The target was an SH3 domain-containing protein from Agathobaculum desmolans, possibly a single domain of a longer chain. The binder was a nanobody (VHH).

Target sequence: MIQHYYPPAPPLTATVDTDGGAVPLRRTPDISAPVTAHAADGEALTVLNRSAGWLHVCSCGRDGYIPTDFIVLNY

Starting nanobody: QVQLQESGGGLVQAGGSLRLSCAASGRYAKNLDMGWYRQAPGKERELVATITRGGIINYADSVRGRFTIARDNAKNTVYLQMNSLNPEDTAVYYCNAIRHVGGGLLELVYWGQGTQVTVSS

Backbone model:
Amino acid sequence: MIQHYYPPAPPLTATVDTDGGAVPLRRTPDISAPVTAHAADGEALTVLNRSAGWLHVCSCGRDGYIPTDFIVLNY
Amino acid sequence: QVQLQESGGGLVQAGGSLRLSCAASGRYAKNLDMGWYRQAPGKERELVATITRGGIINYADSVRGRFTIARDNAKNTVYLQMNSLNPEDTAVYYCNAIRHVGGGLLELVYWGQGTQVTVSS
């Protein structure tokens, strides 16, 4: 049986889509959670995980949760 | 959309005063939480003073008693009166605004380009 190597799929990314406003990244997927960073309009984020209404994302060595209201997934 | 424009920075002698202004414009320029942050070379941006859309004010300990934040809702403008300035206050001062969306549950954050304040000894 011959099996070809399949390169890993590129990570799923998302783009922040707002009117120019930055979006807080939060420590947990909760609007009351501490803000750990901000994502700028147009910023590309790597999607780490999904939790109802939120994405766990990272960019530039920082991570946090962002509401899906502000993002467009890049399939 | 919210745009922020700072003004009023410059060079001042120690012990002097400056007044910064930040005008908000654009479709959503009303009912913002607004404030001032500063960043000195080689340091992280730090909070200076904030005023919520409901008028609640907060100051960093390092400026309390010397700086006063105020707003003019008719002009969508926030002011920072800076008195008794010292060289440690030298920084780029950034206007900041927070817009509440999604019935107040979600936030969008806006920054101005910054205005330089330099305090000479």

The target site combined strand residues (Gly21 to Pro24, Arg26, His38 and Pro67) with loop residues (Thr18 to Gly20, Ile31, Val35, Asp41, Asp69 and Phe70). Numbering runs sequentially along each chain and follows no antibody scheme.

The starting nanobody engaged this site mainly through CDR3. Its Val101, Leu106 and Leu108 lay against target Phe70, its Arg99 and Glu107 formed salt bridges with target Asp19 and Arg26, respectively, and its Val109 made a backbone hydrogen bond to target Ala22. Nanobody Gln1 and Tyr110 also hydrogen-bonded to Asp19.

All structures and binding changes were computed, with none measured experimentally. Each variant was made from, and compared with, the best design up to that point, called the working design. Edits always refer to nanobody residues.

## Variant 1: Glu107Ile

With Glu107Ile in CDR3, the nanobody was expected to bind about as well as before. Glutamate had rested on target Pro24 and paired with target Arg26, whereas isoleucine kept only the proline contact. The salt bridge therefore seemed dispensable, or was offset by nonpolar packing. The working design stayed as it was.

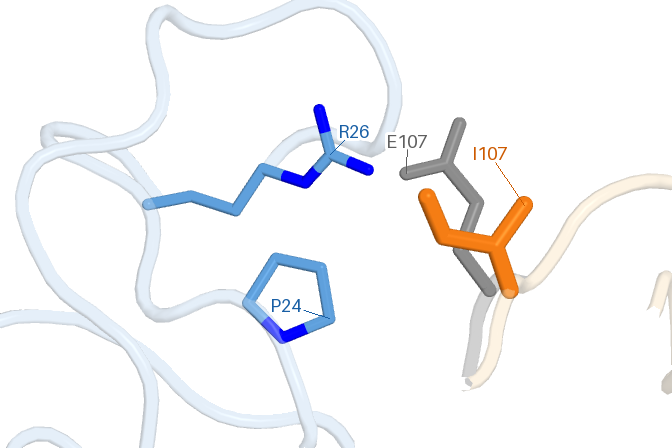
Glu107Ile near target Pro24 and Arg26, with the old side chain in gray, the new one in orange and target residues in blue. Only one of the repeated predictions is pictured each time, with dashes for its possible hydrogen bonds; the description keeps to bonds found in a majority of the models.

## Variant 2: Leu105Gly

The CDR3 edit Leu105Gly gave what was expected to be a stronger binder. Leucine had packed against target Ile31, which glycine only grazed. Lost packing does not explain a gain, but glycine may have relieved crowding or let the loop bend more easily. The edit was carried forward.

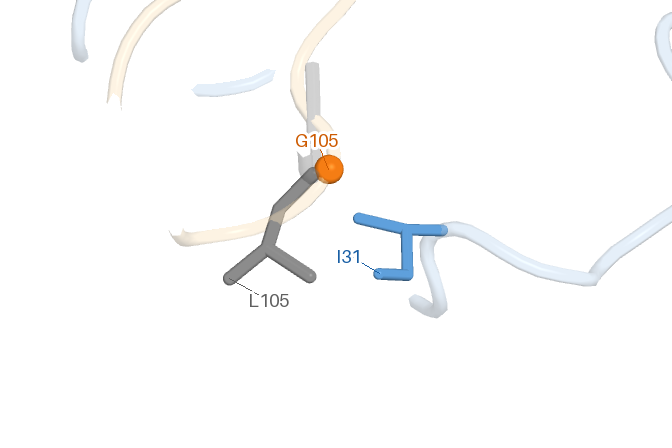
Leu105Gly beside target Ile31.

## Variant 3: Leu106Asn

Leu106Asn was expected to make the nanobody a much weaker binder. This CDR3 leucine had covered target Pro67, Asp69 and Phe70, and with asparagine the complex could not be modelled reliably. A short polar side chain was probably a poor match for the proline and phenylalanine rings. Leucine was retained.

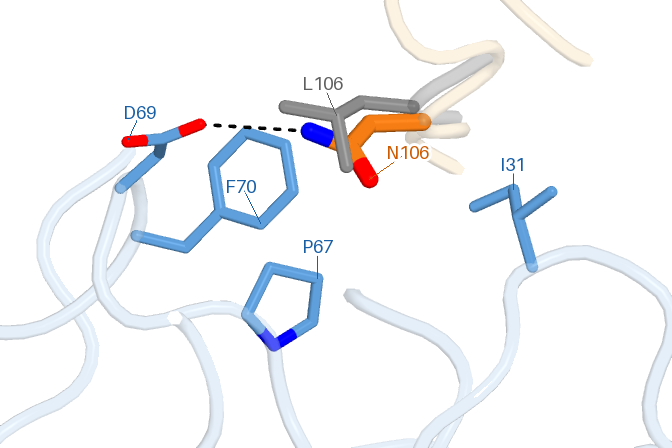
Leu106Asn with target Ile31, Pro67, Asp69 and Phe70.

## Variant 4: Leu106Lys/Glu107Tyr

The CDR3 pair Leu106Lys/Glu107Tyr produced a design expected to be a far stronger binder. Lys106 preserved the packing on target Pro67, Asp69 and Phe70, reached target Ile31 and added a salt bridge to Asp69. Lysine plausibly suited this patch because its hydrocarbon stem can cover nonpolar surface while its charged tip meets the acid.

Tyr107 gave up the salt bridge to target Arg26 and lay against target Pro24, a common pairing for an aromatic ring. Nearby, nanobody Leu108 gained contact with target Val23, and nanobody Val109 lost contact with Pro24. Neither edit was tested alone, so the gain belonged to the pair, and both entered the working design.

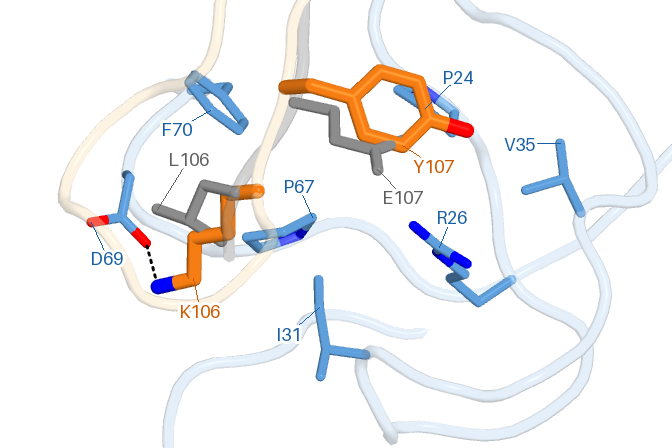
Leu106Lys/Glu107Tyr among target Pro24, Arg26, Ile31, Val35, Pro67, Asp69 and Phe70.

## Variant 5: Tyr107Phe/Leu108Arg

A much weaker binder was expected from Tyr107Phe/Leu108Arg, and neither edit was kept. Tyr107 had contacted target Pro24, while Leu108 had sat among target Thr18, Gly21, Val23 and Phe70. The variant had no dependable binding orientation. Placing a charge in that largely nonpolar recess was a plausible cause, although the loss of the tyrosine hydroxyl could not be excluded.

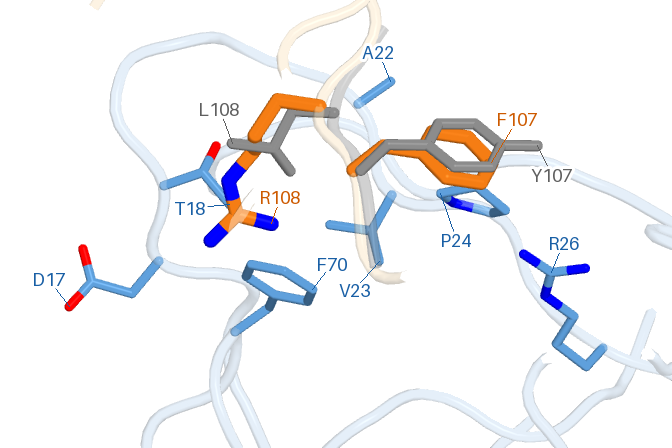
Tyr107Phe/Leu108Arg superposed on the earlier design's pose, with target Asp17, Thr18, Ala22, Val23, Pro24, Arg26 and Phe70.

## Variant 6: Gly105Tyr

After Gly105Tyr, the design was expected to be a far weaker binder. Glycine had only brushed target Arg26 and Ile31, and the tyrosine variant could not be placed on the target with confidence. As with the original leucine, a bulky side chain seemed unwelcome at this point in CDR3. Glycine stayed.

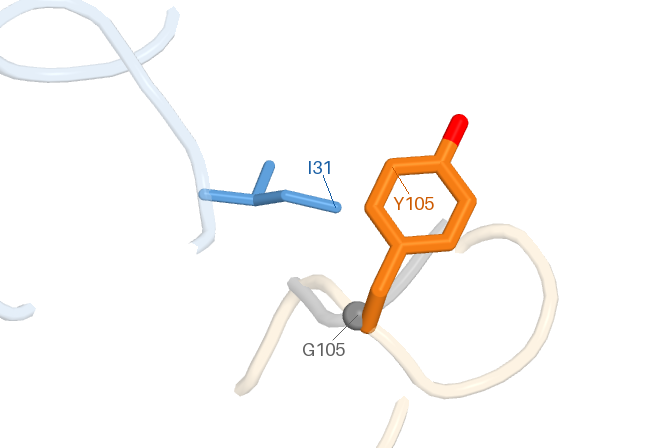
Gly105Tyr next to target Ile31.

## Variant 7: Gly105Arg

The Gly105Arg variant was expected to be a much weaker binder and was discarded. Arginine made more contact than glycine, packing against target Ile31 and hydrogen-bonding to target Ser32, so the contacts did not account for the decline. Leucine, tyrosine and arginine had all fared worse than glycine, suggesting that compactness or backbone freedom mattered most here.

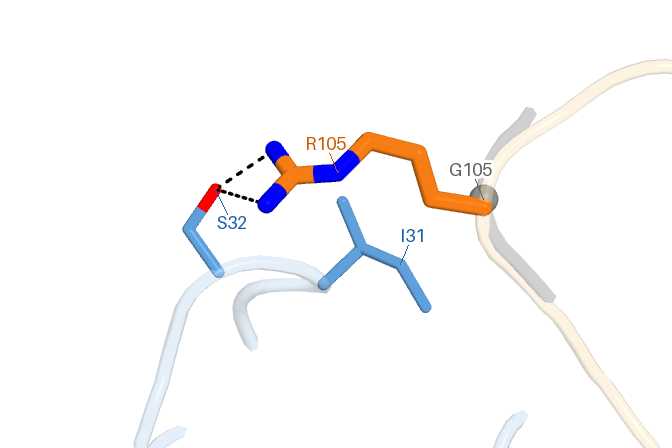
Gly105Arg with target Ile31 and Ser32.

## Variant 8: Leu108Ile

Leu108Ile yielded a design expected to be a far weaker binder. Leucine's fit against target Thr18, Gly21, Val23 and Phe70 gave way to an uncertain complex. Isoleucine is equally large and similarly hydrophobic but branches closer to the backbone, so this recess appeared to select for shape. The working design kept leucine.

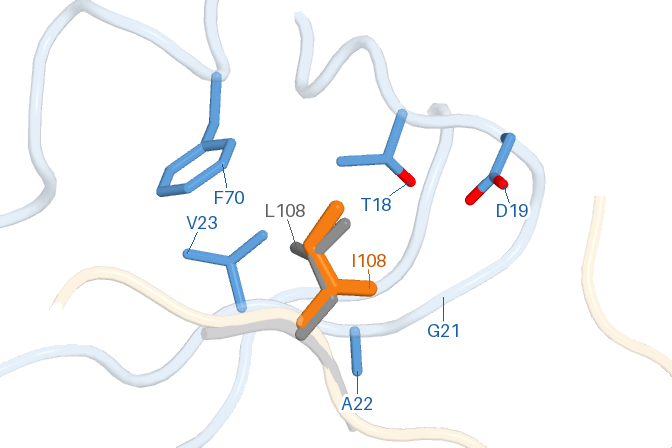
Leu108Ile surrounded by target Thr18, Asp19, Gly21, Ala22, Val23 and Phe70.

## Variant 9: Asn31Asp

In CDR1, Asn31Asp was expected to make the nanobody a stronger binder. Neither asparagine nor aspartate touched the target consistently, leaving the gain unexplained by contacts. The added negative charge may have acted indirectly on the nanobody's own loops. Asp31 joined the working design.

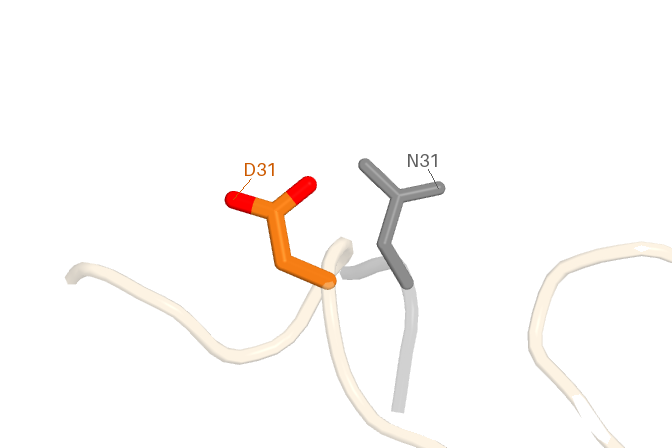
The Asn31Asp edit, with no target residue close enough to be drawn.

## Variant 10: Val101Gly

Val101Gly resulted in a design expected to be a much weaker binder. This CDR3 valine had leaned on target Phe70, and without it no reliable bound arrangement emerged. Removing the side chain probably uncovered part of the aromatic ring and may also have loosened the loop. The edit was rejected.

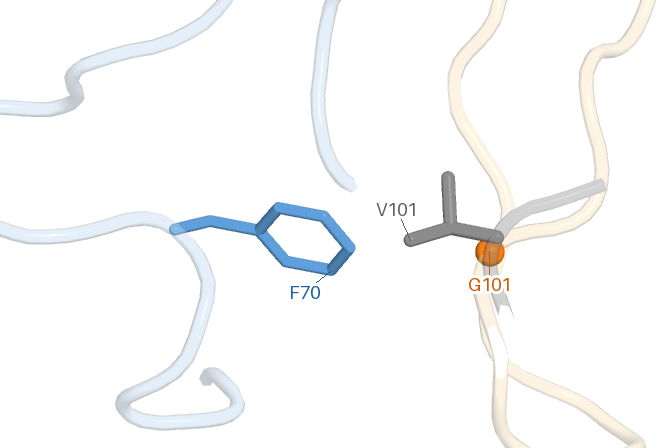
Val101Gly beside target Phe70.

## Variant 11: Gly104His

With Gly104His in CDR3, a weaker binder was expected. Histidine, like glycine, made only glancing contact with target Ile31, so the interface offered no clear explanation. The position lay in a run of glycines, where a side chain may have hindered the turn of the loop. Gly104 was retained.

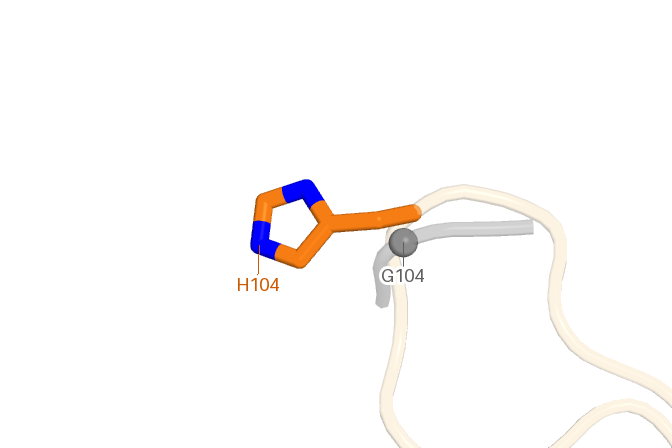
The Gly104His edit, with no target residue near enough to be shown.

## Variant 12: Arg99His/Leu108Val

Together, the CDR3 edits Arg99His/Leu108Val were expected to give a far weaker binder. His99 had no lasting contact with the target, so the salt bridge to target Asp19 disappeared. Nanobody Tyr110 also lost its hydrogen bond and packing with that aspartate. The smaller Val108 still met target Thr18, Gly21 and Phe70 but no longer reached Val23. Either the disrupted polar network or the underfilled recess could have been responsible, and both edits were dropped.

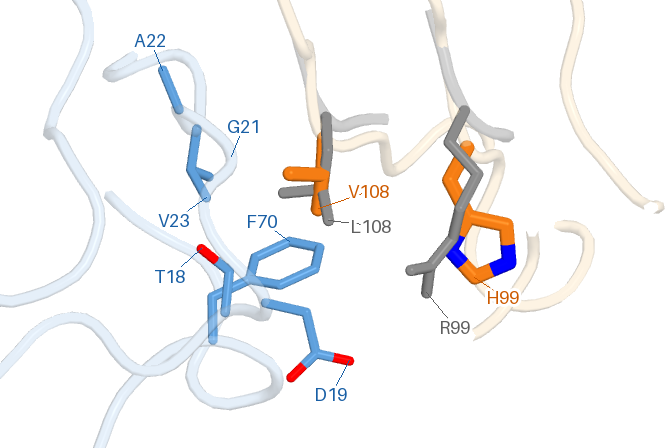
Arg99His/Leu108Val with target Thr18, Asp19, Gly21, Ala22, Val23 and Phe70.

## Variant 13: Arg99Glu

The charge reversal Arg99Glu was expected to leave the nanobody a much weaker binder. It put an acid in place of the salt-bridge partner of target Asp19, and the modelled complex became unreliable. Consistent with the histidine variant, this suggested that Asp19 needed a positive charge within reach of position 99. Arginine remained.

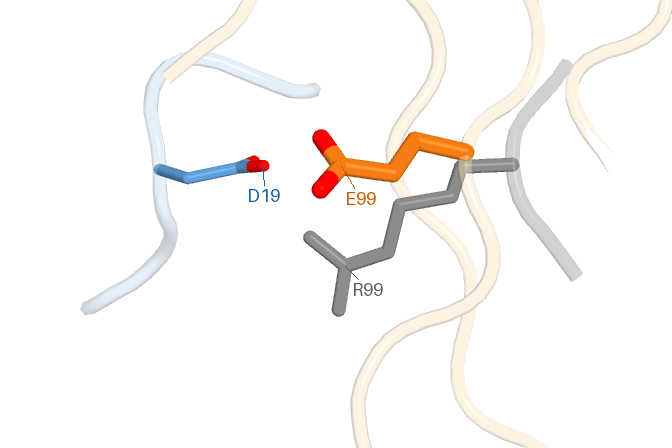
Arg99Glu overlaid on the earlier design's pose, next to target Asp19.

## Variant 14: Gly104Ala/Tyr107Lys

For Gly104Ala/Tyr107Lys, the expectation was a far weaker binder. Gly104 had skimmed target Ile31 and Tyr107 had rested on target Pro24, but the variant's position on the target was unresolved. Lysine removed the ring and brought a positive charge near target Arg26, while alanine may have restricted the turn. These effects could not be separated, and neither edit was adopted.

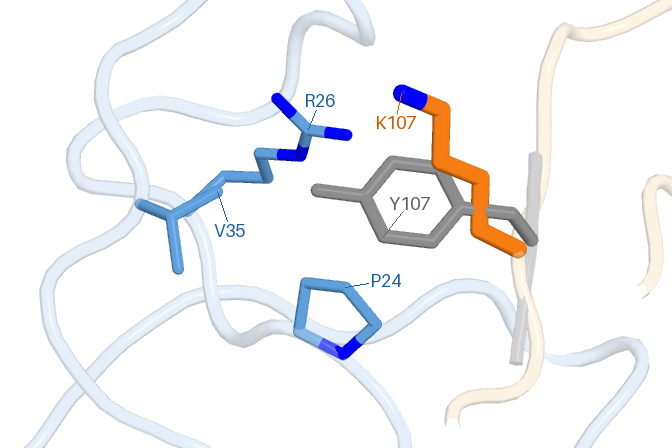
The Tyr107Lys edit superposed on the earlier design's pose, with target Pro24, Arg26 and Val35.

## Variant 15: Leu108Trp

The design carrying Leu108Trp was expected to be a much weaker binder and was set aside. No convincing complex was obtained, probably because the indole ring was too large for the space leucine had occupied between target Thr18, Gly21, Val23 and Phe70. Along with the isoleucine result, this pointed to a narrow tolerance for both size and shape.

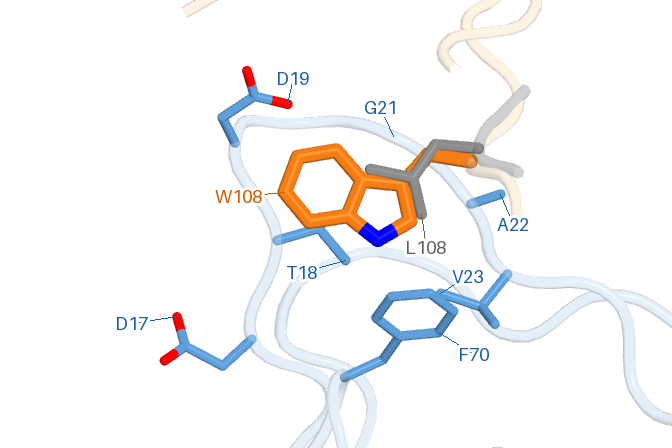
Leu108Trp among target Asp17, Thr18, Asp19, Gly21, Ala22, Val23 and Phe70.

## Variant 16: Val109Ile

Val109Ile in CDR3 gave a design expected to be a weaker binder. Isoleucine maintained both the backbone hydrogen bond to target Ala22 and the packing on target His38. The unchanged contacts did not explain the loss, though the extra carbon may have been awkward beside the paired backbones. Valine was kept.

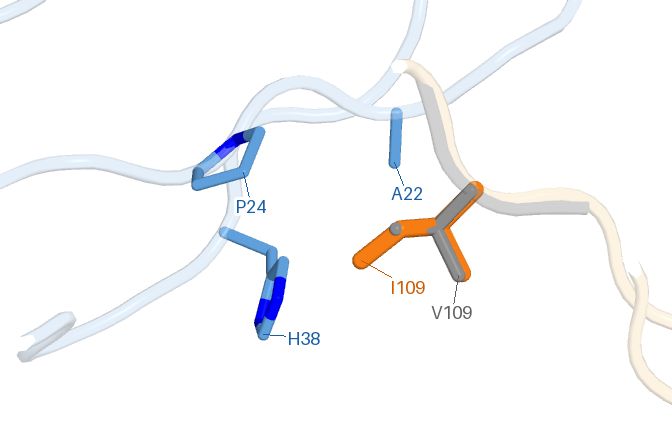
Val109Ile near target Ala22, Pro24 and His38.

## Variant 17: Lys106Thr/Val109Trp

Combining Lys106Thr/Val109Trp was expected to produce a far weaker binder, and the working design was unchanged. The variant lacked a trustworthy bound structure. Threonine had neither the length with which lysine spanned target Ile31, Pro67 and Phe70 nor its charge for Asp69. Tryptophan may have crowded target His38 and the backbone pairing with Ala22. Both concerns matched earlier single edits, but their shares were unknown.

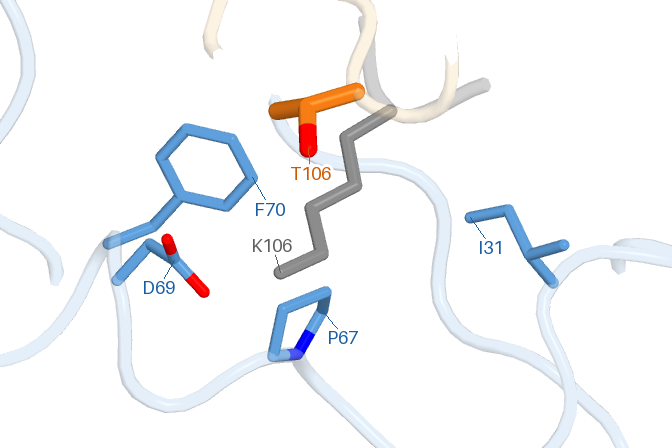
The Lys106Thr edit overlaid on the earlier design's pose, with target Ile31, Pro67, Asp69 and Phe70.

## Variant 18: Tyr28Asp

A stronger binder was expected from the CDR1 edit Tyr28Asp. Tyrosine had made marginal contact with target Asp19, and aspartate had no persistent target contact. However, nanobody Arg27 now formed a salt bridge with Asp19, and framework Val2 packed against the same target residue. The benefit thus appeared indirect, perhaps arising from a rearrangement that let these residues approach. The edit was carried forward.

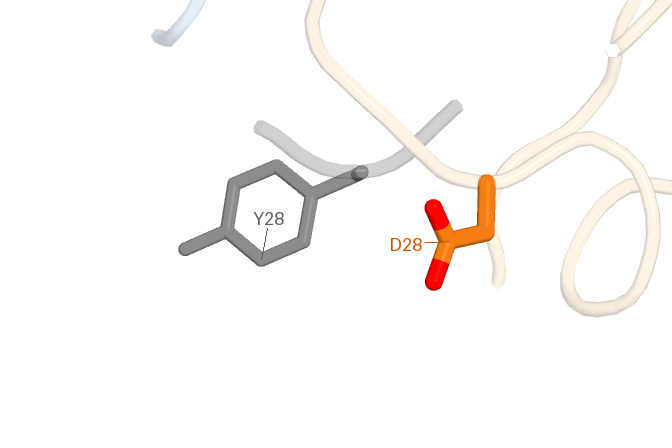
Tyr28Asp with the old binder laid onto the new pose and no target residue close enough to be drawn.

## Variant 19: Gly104Trp

With Gly104Trp, the nanobody was expected to be a much weaker binder. Where glycine had scarcely met target Ile31, tryptophan packed against both Ile31 and Ser32, and the backbone of nanobody Gly105 gained a hydrogen bond to target Arg26. These additions did not explain the decline. As with histidine, the cost may have lain in the conformation of the loop. The edit was not kept.

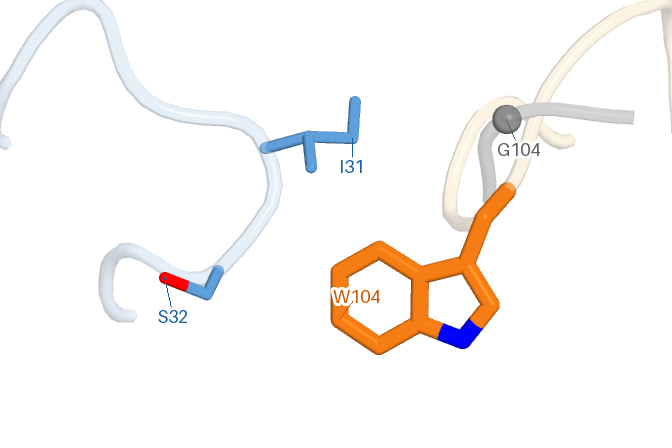
Gly104Trp against target Ile31 and Ser32.

## Final design and preferences of the target

The best design was variant 18, which carried Tyr28Asp/Asn31Asp/Leu105Gly/Leu106Lys/Glu107Tyr. It was expected to be a far stronger binder than the starting nanobody, and its interface was modelled with confidence.

Final nanobody: QVQLQESGGGLVQAGGSLRLSCAASGRDAKDLDMGWYRQAPGKERELVATITRGGIINYADSVRGRFTIARDNAKNTVYLQMNSLNPEDTAVYYCNAIRHVGGGGKYLVYWGQGTQVTVSS

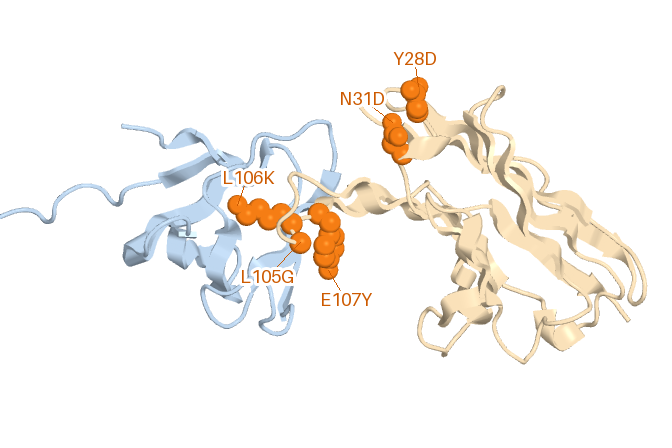
The whole final complex, with the target in pale blue, the binder in pale orange and side chains that differ from the start as orange spheres.

The predictions favored a CDR3 that covered the nonpolar surface around target Phe70 with closely fitted side chains. This meant valine at nanobody position 101, leucine at 108 and a long side chain at 106, where lysine also paired with target Asp69. Tyr107 on target Pro24 was favored in combination with that lysine, and a salt bridge to target Arg26 appeared unnecessary. The compact Val109 suited target His38 while its backbone paired with Ala22.

Target Asp19 was the main polar anchor. The predictions favored keeping nanobody Arg99 opposite it, supported by Arg27, Tyr110 and Val2, while nanobody Gln1 hydrogen-bonded to target Gly20 and Asp41. Aspartates at CDR1 positions 28 and 31 were favored despite making no stable target contact themselves.

The predictions argued against an acid at nanobody position 99, removal of the side chain at 101, a short polar residue at 106, altered branching or added bulk at 108, and enlargement at 109. At 104 and 105 they favored glycine, with bulky side chains faring worse even when they added contacts with the target.